Client: The target is a ubiquitin-like domain-containing protein from Mesangiospermae: MADSDGVDNNSALPTGSLSPPNTIKIHIKFSGRTIPLTIPPDSTVRIVKSLLQPLTNVLIRGQKLIFKGKVLIDAMNLDQLKILDGAKIMLIASEGLHQGG

The starting nanobody, numbered sequentially, is: DVQLVESGGGLVNPGGSLRLSCAASGRTLSGDPMGWFRQAPGKEREFVVAILLPRVTLDAVSLEGRFTISRDNAKNTVYLQINSLRPEDTAVYYCASSRSGGPFGEEYMDRFDYWGQGTLVTVSS

A model of the two together, with the target as the first chain:
């Protein structure tokens, strides 16, 4: 279960607490780039797509996320999909859904 | 319409740890993406880490996770925890915020609207 609060302020551990508690680091592969996101495992695929839109300029509806050969469904959580820390997820842009006409 | 002030820099020994603070005024930053950048002497300013949502962060791959960003909305402040300090971490560290929530690509500097004046971290040998 993801932490509901991001208030890890001046009590942040000096021992190199590298990620917020109850998060995973995922690696989105897109056009030869790697986008490393640290995110709660109960996050939905839709949230991941919304974060990737400004990072990639691909509209959410044009994004296809693929993990272990399966296209991920927007409403599912990463933990339900067995996406664990270090997971590699491919982003395929269906088309350059930028306004051209 | 937001002012960012960094603090907490100083001289530290290699292997040590340091926490930097970035206090914001003029506007509440909850919900705004925030980031830390650094500029070593003679080098270009480079991306260190950003917080995009309360528990969602993006970090520079090359920094090996030694840098952790956190936010305290009650104090309108973000922090940078730096661990296992190395001499090459010597730099002026800048806090920045993005009003628009805009894109955070690999070339992140043009995406931040407000910048602090920086705080110097020196790692001695």
């Amino acid at each position: 279960m993801a932490d509901s609060d991001g208030v890890d302020n001046n009590s942040a551990l000096p021992t190199g607490s590298l990620s917020p508690p109850n998060t995973i680091k995922i690696h989105i592969k897109f056009s030869g780039r790697t986008i490393p996101l640290t995110i709660p495992p109960d996050s939905t695929v839709r949230i991941v797509k919304s974060l990737l839109q400004p990072l990639t300029n691909v509209l959410i509806r044009g994004q296809k996320l693929i993990f272990k050969g399966k296209v991920l469904i927007d409403a599912m959580n990463l933990d339900q999909l067995k996406i664990l820390d270090g997971a590699k997820i491919m982003l395929i842009a269906s088309e350059g859904l930028h306004q051209g006409g | 319409d937001v002012q960012l002030v960094e603090s907490g820099g100083g001289l530290v020994n290699p292997g040590g740890s340091l926490r930097l603070s970035c206090a914001a005024s003029g506007r509440t930053l909850s919900g705004d993406p925030m980031g830390w950048f650094r500029q070593a002497p003679g080098k270009e300013r480079e991306f260190v880490v950003a917080i995009l949502l309360p528990r969602v962060t993006l970090d520079a791959v090359s920094l090996e996770g030694r840098f952790t960003i956190s936010r305290d909305n009650a104090k309108n402040t973000v922090y940078l925890q730096i661990n296992s300090l190395r001499p090459e971490d010597t730099a002026v560290y800048y806090c920045a915020s993005s009003r628009s929530g805009g894109p955070f690509g690999e070339e992140y500097m043009d995406r931040f609207d407000y910048w602090g004046q920086g705080t110097l971290v020196t790692v001695s040998s």

Consultant: Every structure and binding outcome here is computed, not measured.

Client: Would mutating the binder's Ser98 to Thr make a stronger or a weaker candidate?

Consultant: Neither; the predictions are about equivalent. Neither side chain steadily touches the target from this CDR3 position. The pose shifts and binder Asn83 meets target Leu18, without evident benefit. Ser98 stays.

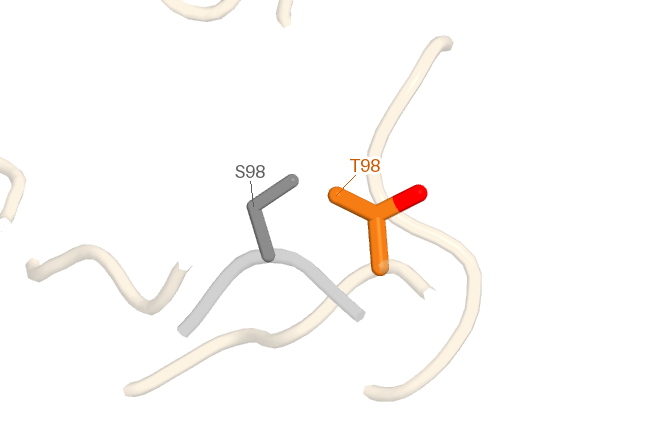
Ser98 to Thr, with old side chains gray, new ones orange and target residues blue, though none is close enough to appear here. Only one of the repeated predictions is pictured each time, with dashes for its possible hydrogen bonds; the description keeps to bonds found in a majority of the models.

Client: Leu53 to Trp with Arg55 to Asn: good idea or bad?

Consultant: Bad; predicted binding drops sharply. In the baseline's CDR2, Leu53 rests against target Leu51 and Arg55 against target Pro40. The candidate has no reliable placement. Tryptophan may be too bulky or asparagine too short, and neither is kept.

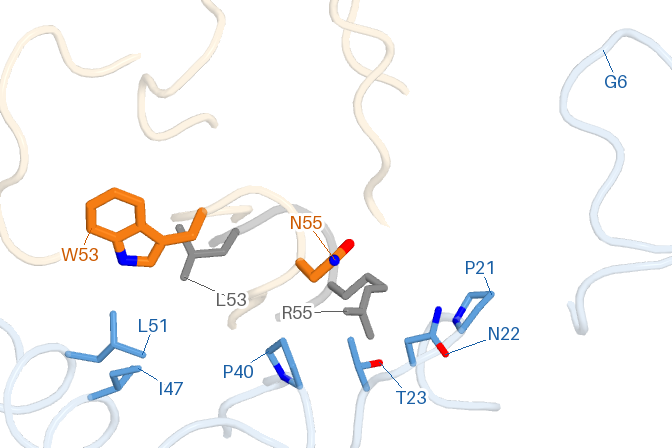
Leu53 to Trp and Arg55 to Asn, with target Pro21, Asn22, Pro40 and Leu51.

Client: What's the outcome of Thr28 to Asp, Ser98 to Thr and Gly105 to Leu?

Consultant: A predicted improvement, making this the baseline. Positions 28, in CDR1, and 98 make no steady contact before or after. In a shifted pose, CDR3's Leu105 grazes target Arg33 and Leu55, where glycine had no lasting contact. That added hydrophobic surface may help, but the three mutations share the credit.

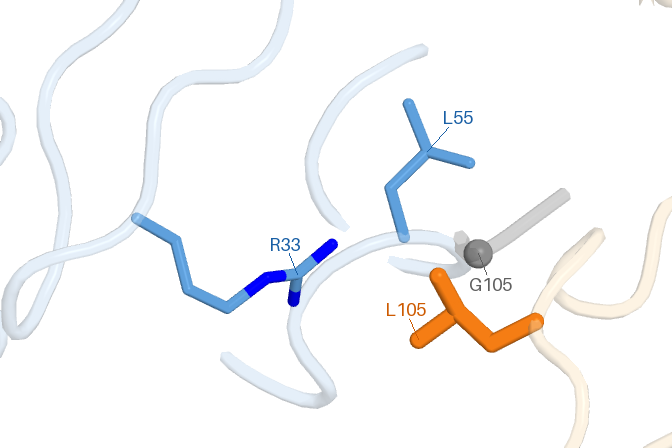
Gly105 to Leu, with target Arg33 and Leu55.

Client: Does Pro103 to Gly with Phe112 to Ile give the target a stronger partner than the baseline?

Consultant: Yes, a much stronger one by prediction, and both are carried forward. Proline lay against target Pro54, which glycine only brushes, and position 112 stays off the interface. The pose moves again. Contacts don't explain the gain; perhaps the pair lets CDR3 settle into a better shape.

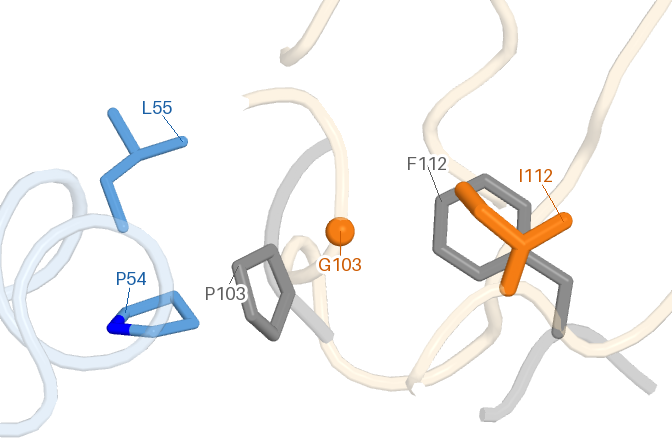
Pro103 to Gly and Phe112 to Ile, with target Pro54 and Leu55.

Client: Is Thr57 to Glu harmful or helpful to the complex?

Consultant: Neither; it is roughly neutral in the model. This CDR2 residue hydrogen-bonds to target Thr38, backbone to backbone, which either side chain allows. Glutamate also reaches target Pro20, to no clear advantage, so Thr57 remains.

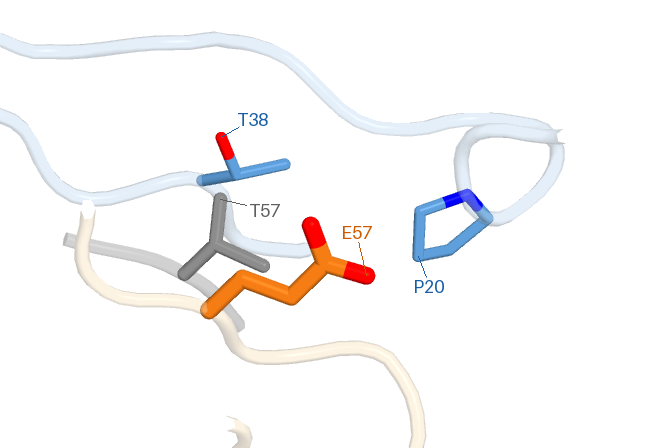
Thr57 to Glu, with target Pro20 and Thr38.

Client: How does Tyr108 to Thr look for binding?

Consultant: Unremarkable, with predicted binding about unchanged. The CDR3 tyrosine leans on target Leu55, while the smaller threonine has no steady contact. That interaction seems dispensable in this baseline, though Tyr108 stays.

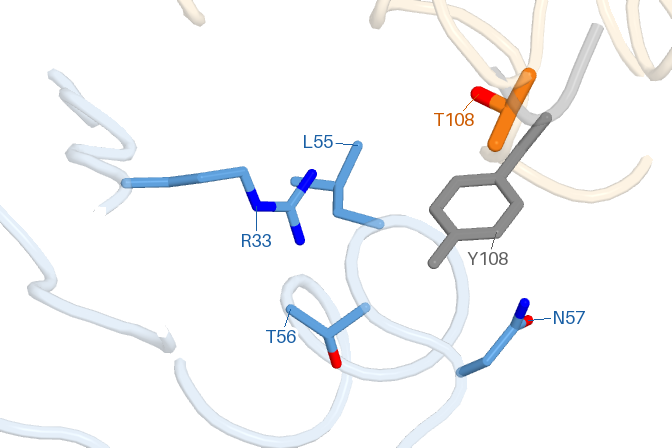
Tyr108 to Thr, with target Arg33, Leu55, Thr56 and Asn57.

Client: Would Leu58 to Phe with Arg111 to Tyr be stronger or weaker?

Consultant: Neither; the pair is predicted to match the baseline and isn't kept. In CDR2, phenylalanine covers the same hydrophobic target patch as leucine: Ile35, Pro36, Leu37 and Leu55. In CDR3, Tyr111 sits against and hydrogen-bonds to target Asn57, which arginine only skimmed. Binder Phe104 closes on target Leu55, while binder Thr68 leaves target Leu18.

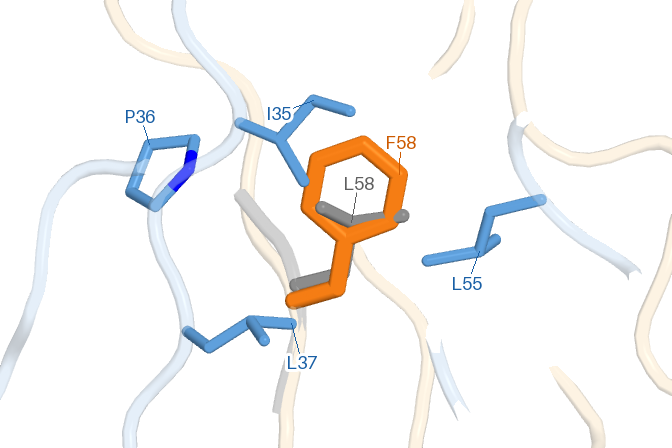
Leu58 to Phe, with target Ile35, Pro36, Leu37 and Leu55.

Client: Val56 to Pro, Asp59 to Ser and Gly103 to Phe: good idea or bad?

Consultant: Bad; computed binding falls steeply, with no trustworthy pose. Baseline Val56 nestles against target Ile39 and Leu51. Asp59 forms a salt bridge with target Lys25 and a backbone hydrogen bond with target Pro36. Proline could distort CDR2, serine lacks the charge, and Phe103 could crowd target Pro54. Any might be responsible, and none is kept.

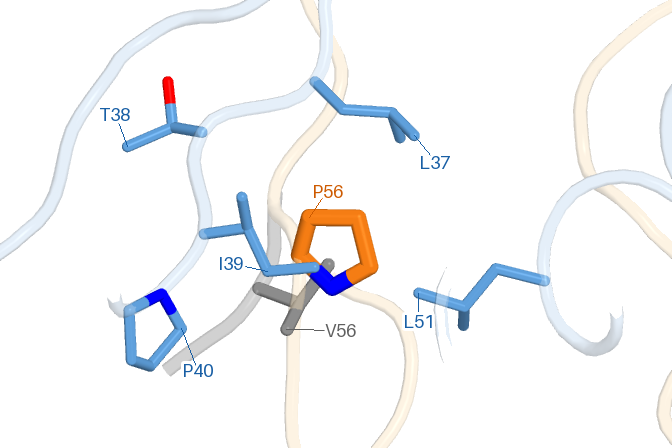
Val56 to Pro, laid onto the earlier pose, with target Thr38, Ile39 and Leu51.

Client: What comes of Thr57 to Gln, Phe104 to Tyr and Tyr108 to Phe?

Consultant: A large predicted reduction, so the baseline stands. Thr57 bonded to target Thr38, and both aromatics touched target Leu55, Phe104 only lightly. The candidate's placement is too uncertain to read contacts from. Since positions 57 and 108 tolerated other mutations, a hydroxyl at 104 beside a hydrophobic surface is a suspect, though unproven.

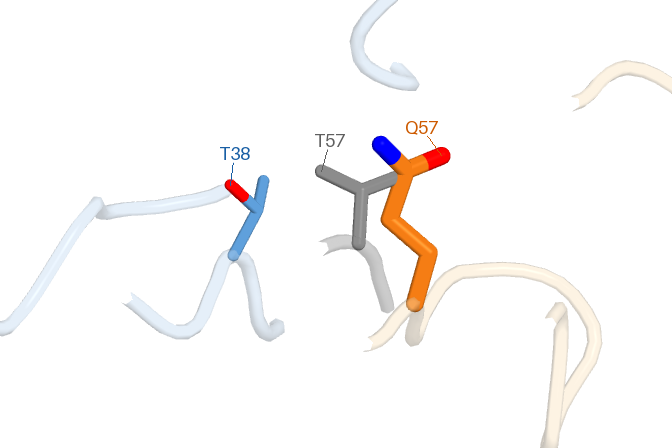
Thr57 to Gln, with target Thr38.

Client: Does Glu107 to Pro give the target a stronger partner?

Consultant: Yes, the model favors it, and it becomes the baseline. Glutamate's salt bridge with target Arg33 disappears, and proline makes no steady contact. However, binder Phe104 now presses on target Leu55, and binder Leu105 on target Ile35 and Leu55, while binder Thr68 leaves target Leu18. Proline restricts the backbone, so it may hold CDR3 in a shape whose hydrophobic contacts outweigh the salt bridge.

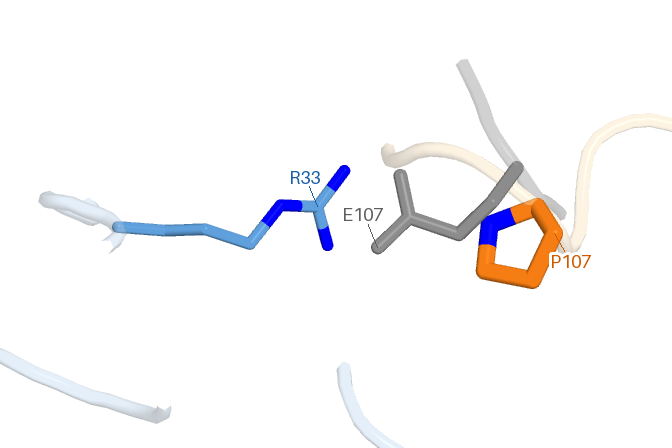
Glu107 to Pro, with target Arg33.

Client: Is Asp28 to Thr with Leu105 to Gly harmful or helpful?

Consultant: Harmful, by prediction, so neither reversal is kept. Position 28 stays out of contact. Gly105 gives up leucine's hold on target Ile35 and Leu55 and merely grazes target Arg33. Binder Phe104 also loses target Leu55, although binder Val56 gains target Leu51. The missing leucine is the likelier cause, but isn't isolated.

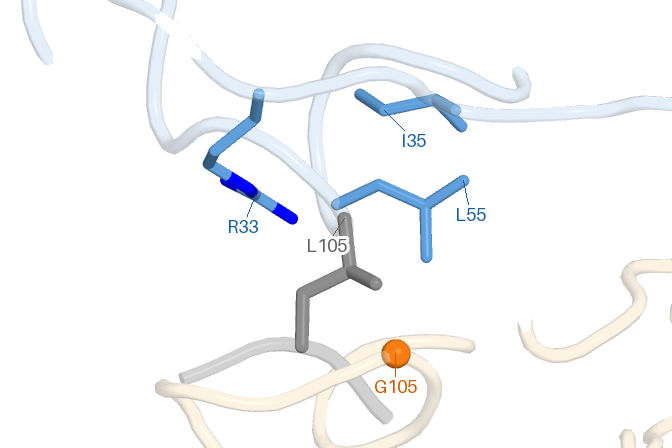
Leu105 to Gly, with target Arg33, Ile35 and Leu55.

Client: How do Arg55 to Asn, Val56 to Ala and Leu105 to Gly look?

Consultant: Poor; modelled binding deteriorates greatly, and the baseline holds. Asn55 still meets target Pro40 but lacks arginine's hydrogen bonds to the target backbone at Pro21 and Asn22. Ala56 only skims target Ile39, where valine fitted snugly. Gly105 again loses the hydrophobic patch, and binder Phe104 and Glu106 lose their contacts too. Shorter side chains seem to loosen both loops.

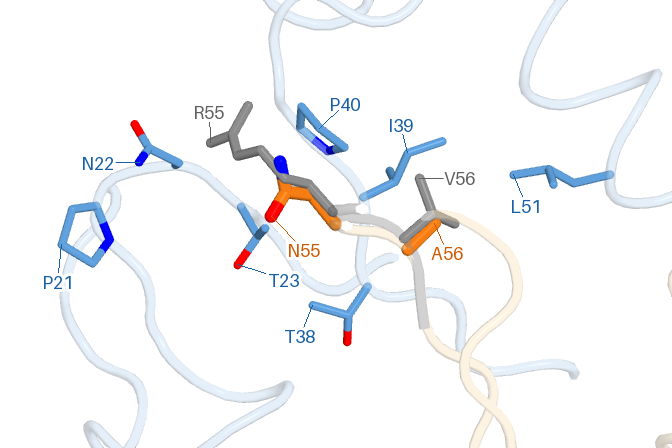
Arg55 to Asn and Val56 to Ala, with target Pro21, Asn22, Ile39 and Pro40.

Client: Would Leu52 to Ile, Leu105 to Asp and Tyr108 to Arg be stronger or weaker?

Consultant: Much weaker, the prediction says, and none is adopted. Ile52 keeps leucine's CDR2 contact with target Leu51. Asp105 trades target Ile35 and Leu55 for a backbone hydrogen bond to target Arg33, and Arg108 loses tyrosine's contacts with target Thr56 and Asn57. The pose shifts, costing binder Leu58, Phe104 and Glu106 contacts. Charges probably suit this largely hydrophobic surface poorly.

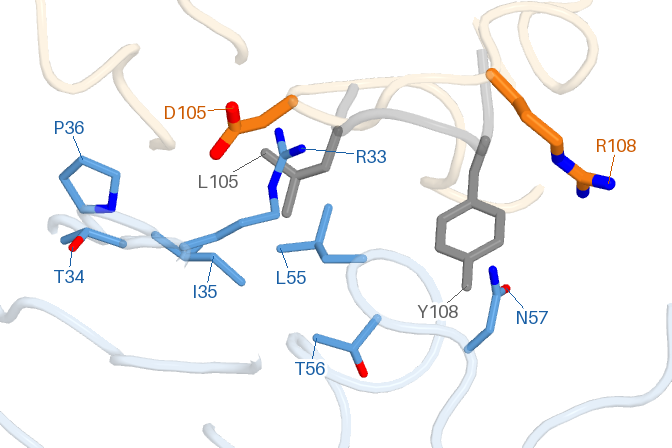
Leu105 to Asp and Tyr108 to Arg, with target Arg33, Ile35, Leu55, Thr56 and Asn57.

Client: Leu58 to His: good idea or bad?

Consultant: Bad; expected binding drops, so Leu58 stays. Leucine covers target Pro36, Leu37 and Leu55. Histidine meets target Ile35 and Leu55 and hydrogen-bonds to the backbone of target Pro36, but binder Asp59 loses its own bond there. Binder Phe104 and Leu105 also leave target Leu55. Given that phenylalanine was tolerated in an earlier pair, polarity seems a likelier problem than size.

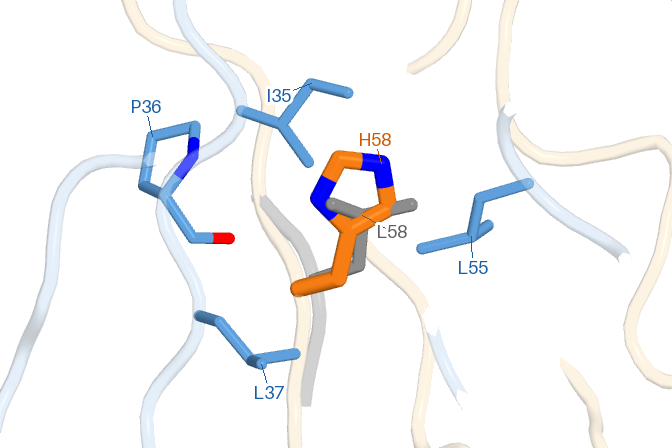
Leu58 to His, with target Ile35, Pro36, Leu37 and Leu55.

Client: What's the outcome of Gly102 to Ala with Glu106 to Leu?

Consultant: A large computed reduction, leaving the baseline in place. Glycine brushed target Pro54 and Leu55; alanine brushes only Pro54. Leu106 loses glutamate's backbone hydrogen bond to target Arg33. As the pose moves, binder Asp59, Phe104 and Leu105 shed contacts as well. Either mutation may reshape CDR3.

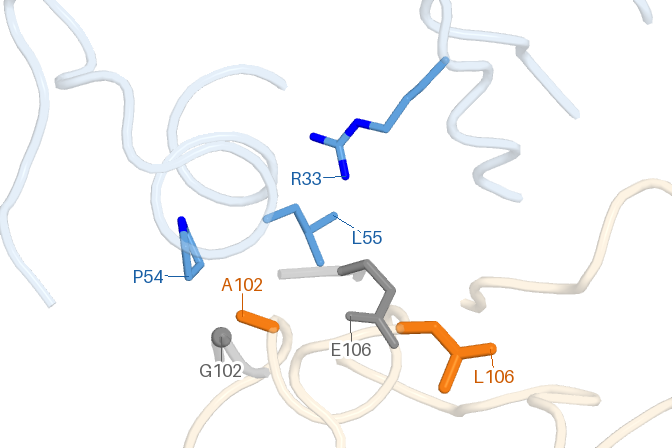
Gly102 to Ala and Glu106 to Leu, with target Arg33, Pro54 and Leu55.

Client: Do Leu52 to Gly, Glu106 to Asn and Arg111 to Ser give a stronger partner?

Consultant: No, a far weaker one in prediction, with no dependable pose, so all are dropped. In the baseline, Leu52 touches target Leu51, Glu106 bonds to target Arg33, and Arg111 hydrogen-bonds to target Asn57. Shortening all three may remove too much support.

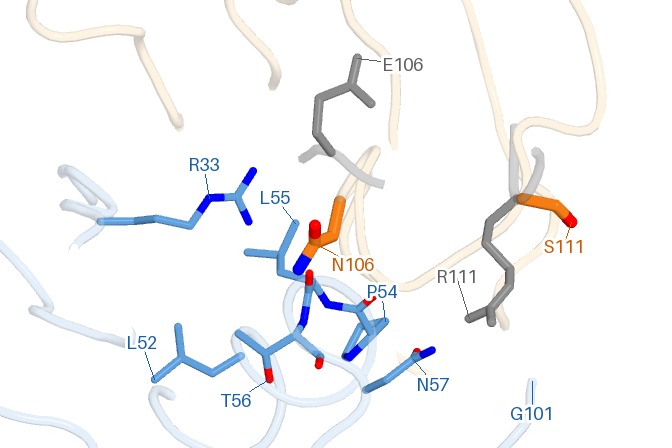
Glu106 to Asn and Arg111 to Ser, laid onto the earlier pose, with target Arg33 and Asn57.

Client: Is Gly103 to Pro with Asp110 to Glu harmful or helpful?

Consultant: Very harmful, according to the model, and neither is kept. Position 110 touches nothing steadily either way. Proline, like glycine, grazes target Pro54, and adds a light touch on target Leu55. Yet binder Asp59 and Glu106 lose their backbone bonds, and binder Leu105 leaves target Ile35. This fits CDR3 needing glycine's flexibility at 103, though that position never changes alone.

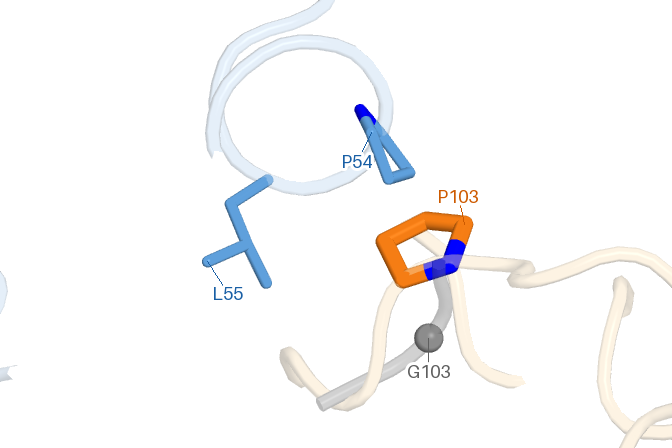
Gly103 to Pro, with target Pro54 and Leu55.

Client: Which design is best overall?

Consultant: The one carrying Asp28, Thr98, Gly103, Leu105, Pro107 and Ile112. It is predicted to bind far better than the start, with a confidently modelled interface: DVQLVESGGGLVNPGGSLRLSCAASGRDLSGDPMGWFRQAPGKEREFVVAILLPRVTLDAVSLEGRFTISRDNAKNTVYLQINSLRPEDTAVYYCASTRSGGGFLEPYMDRIDYWGQGTLVTVSS

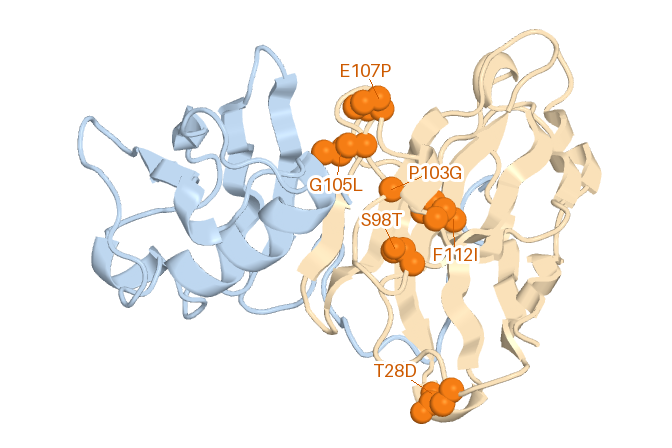
The final complex, target pale blue and binder pale orange, with side chains that differ from the start as orange spheres.

Client: What does this target want from a binder?

Consultant: The predictions favor hydrophobic side chains at binder positions 58, 104 and 105, covering target Leu55 and the strand from Ile35 to Leu37. Binder Leu52, Leu53 and Val56 extend that cover to target Leu51 and Ile39, and framework Val61 rests on target Pro36.

Polar contacts complete the interface. Binder Arg55 reaches the target backbone at Pro21 and Asn22, Asp59 pairs with target Lys25, and Arg111 bonds to target Asn57. Binder positions 57, 59 and 106 contribute backbone hydrogen bonds. In CDR3, the predictions favor Pro107, even at the cost of a salt bridge, and probably Gly103.

They disfavor histidine at 58 and, judging from combined mutations, glycine or aspartate at 105, shorter side chains at 55 and 56, and replacing Gly103 or Glu106. An extra contact alone is no reason to expect better binding, especially if its neighbors lose theirs.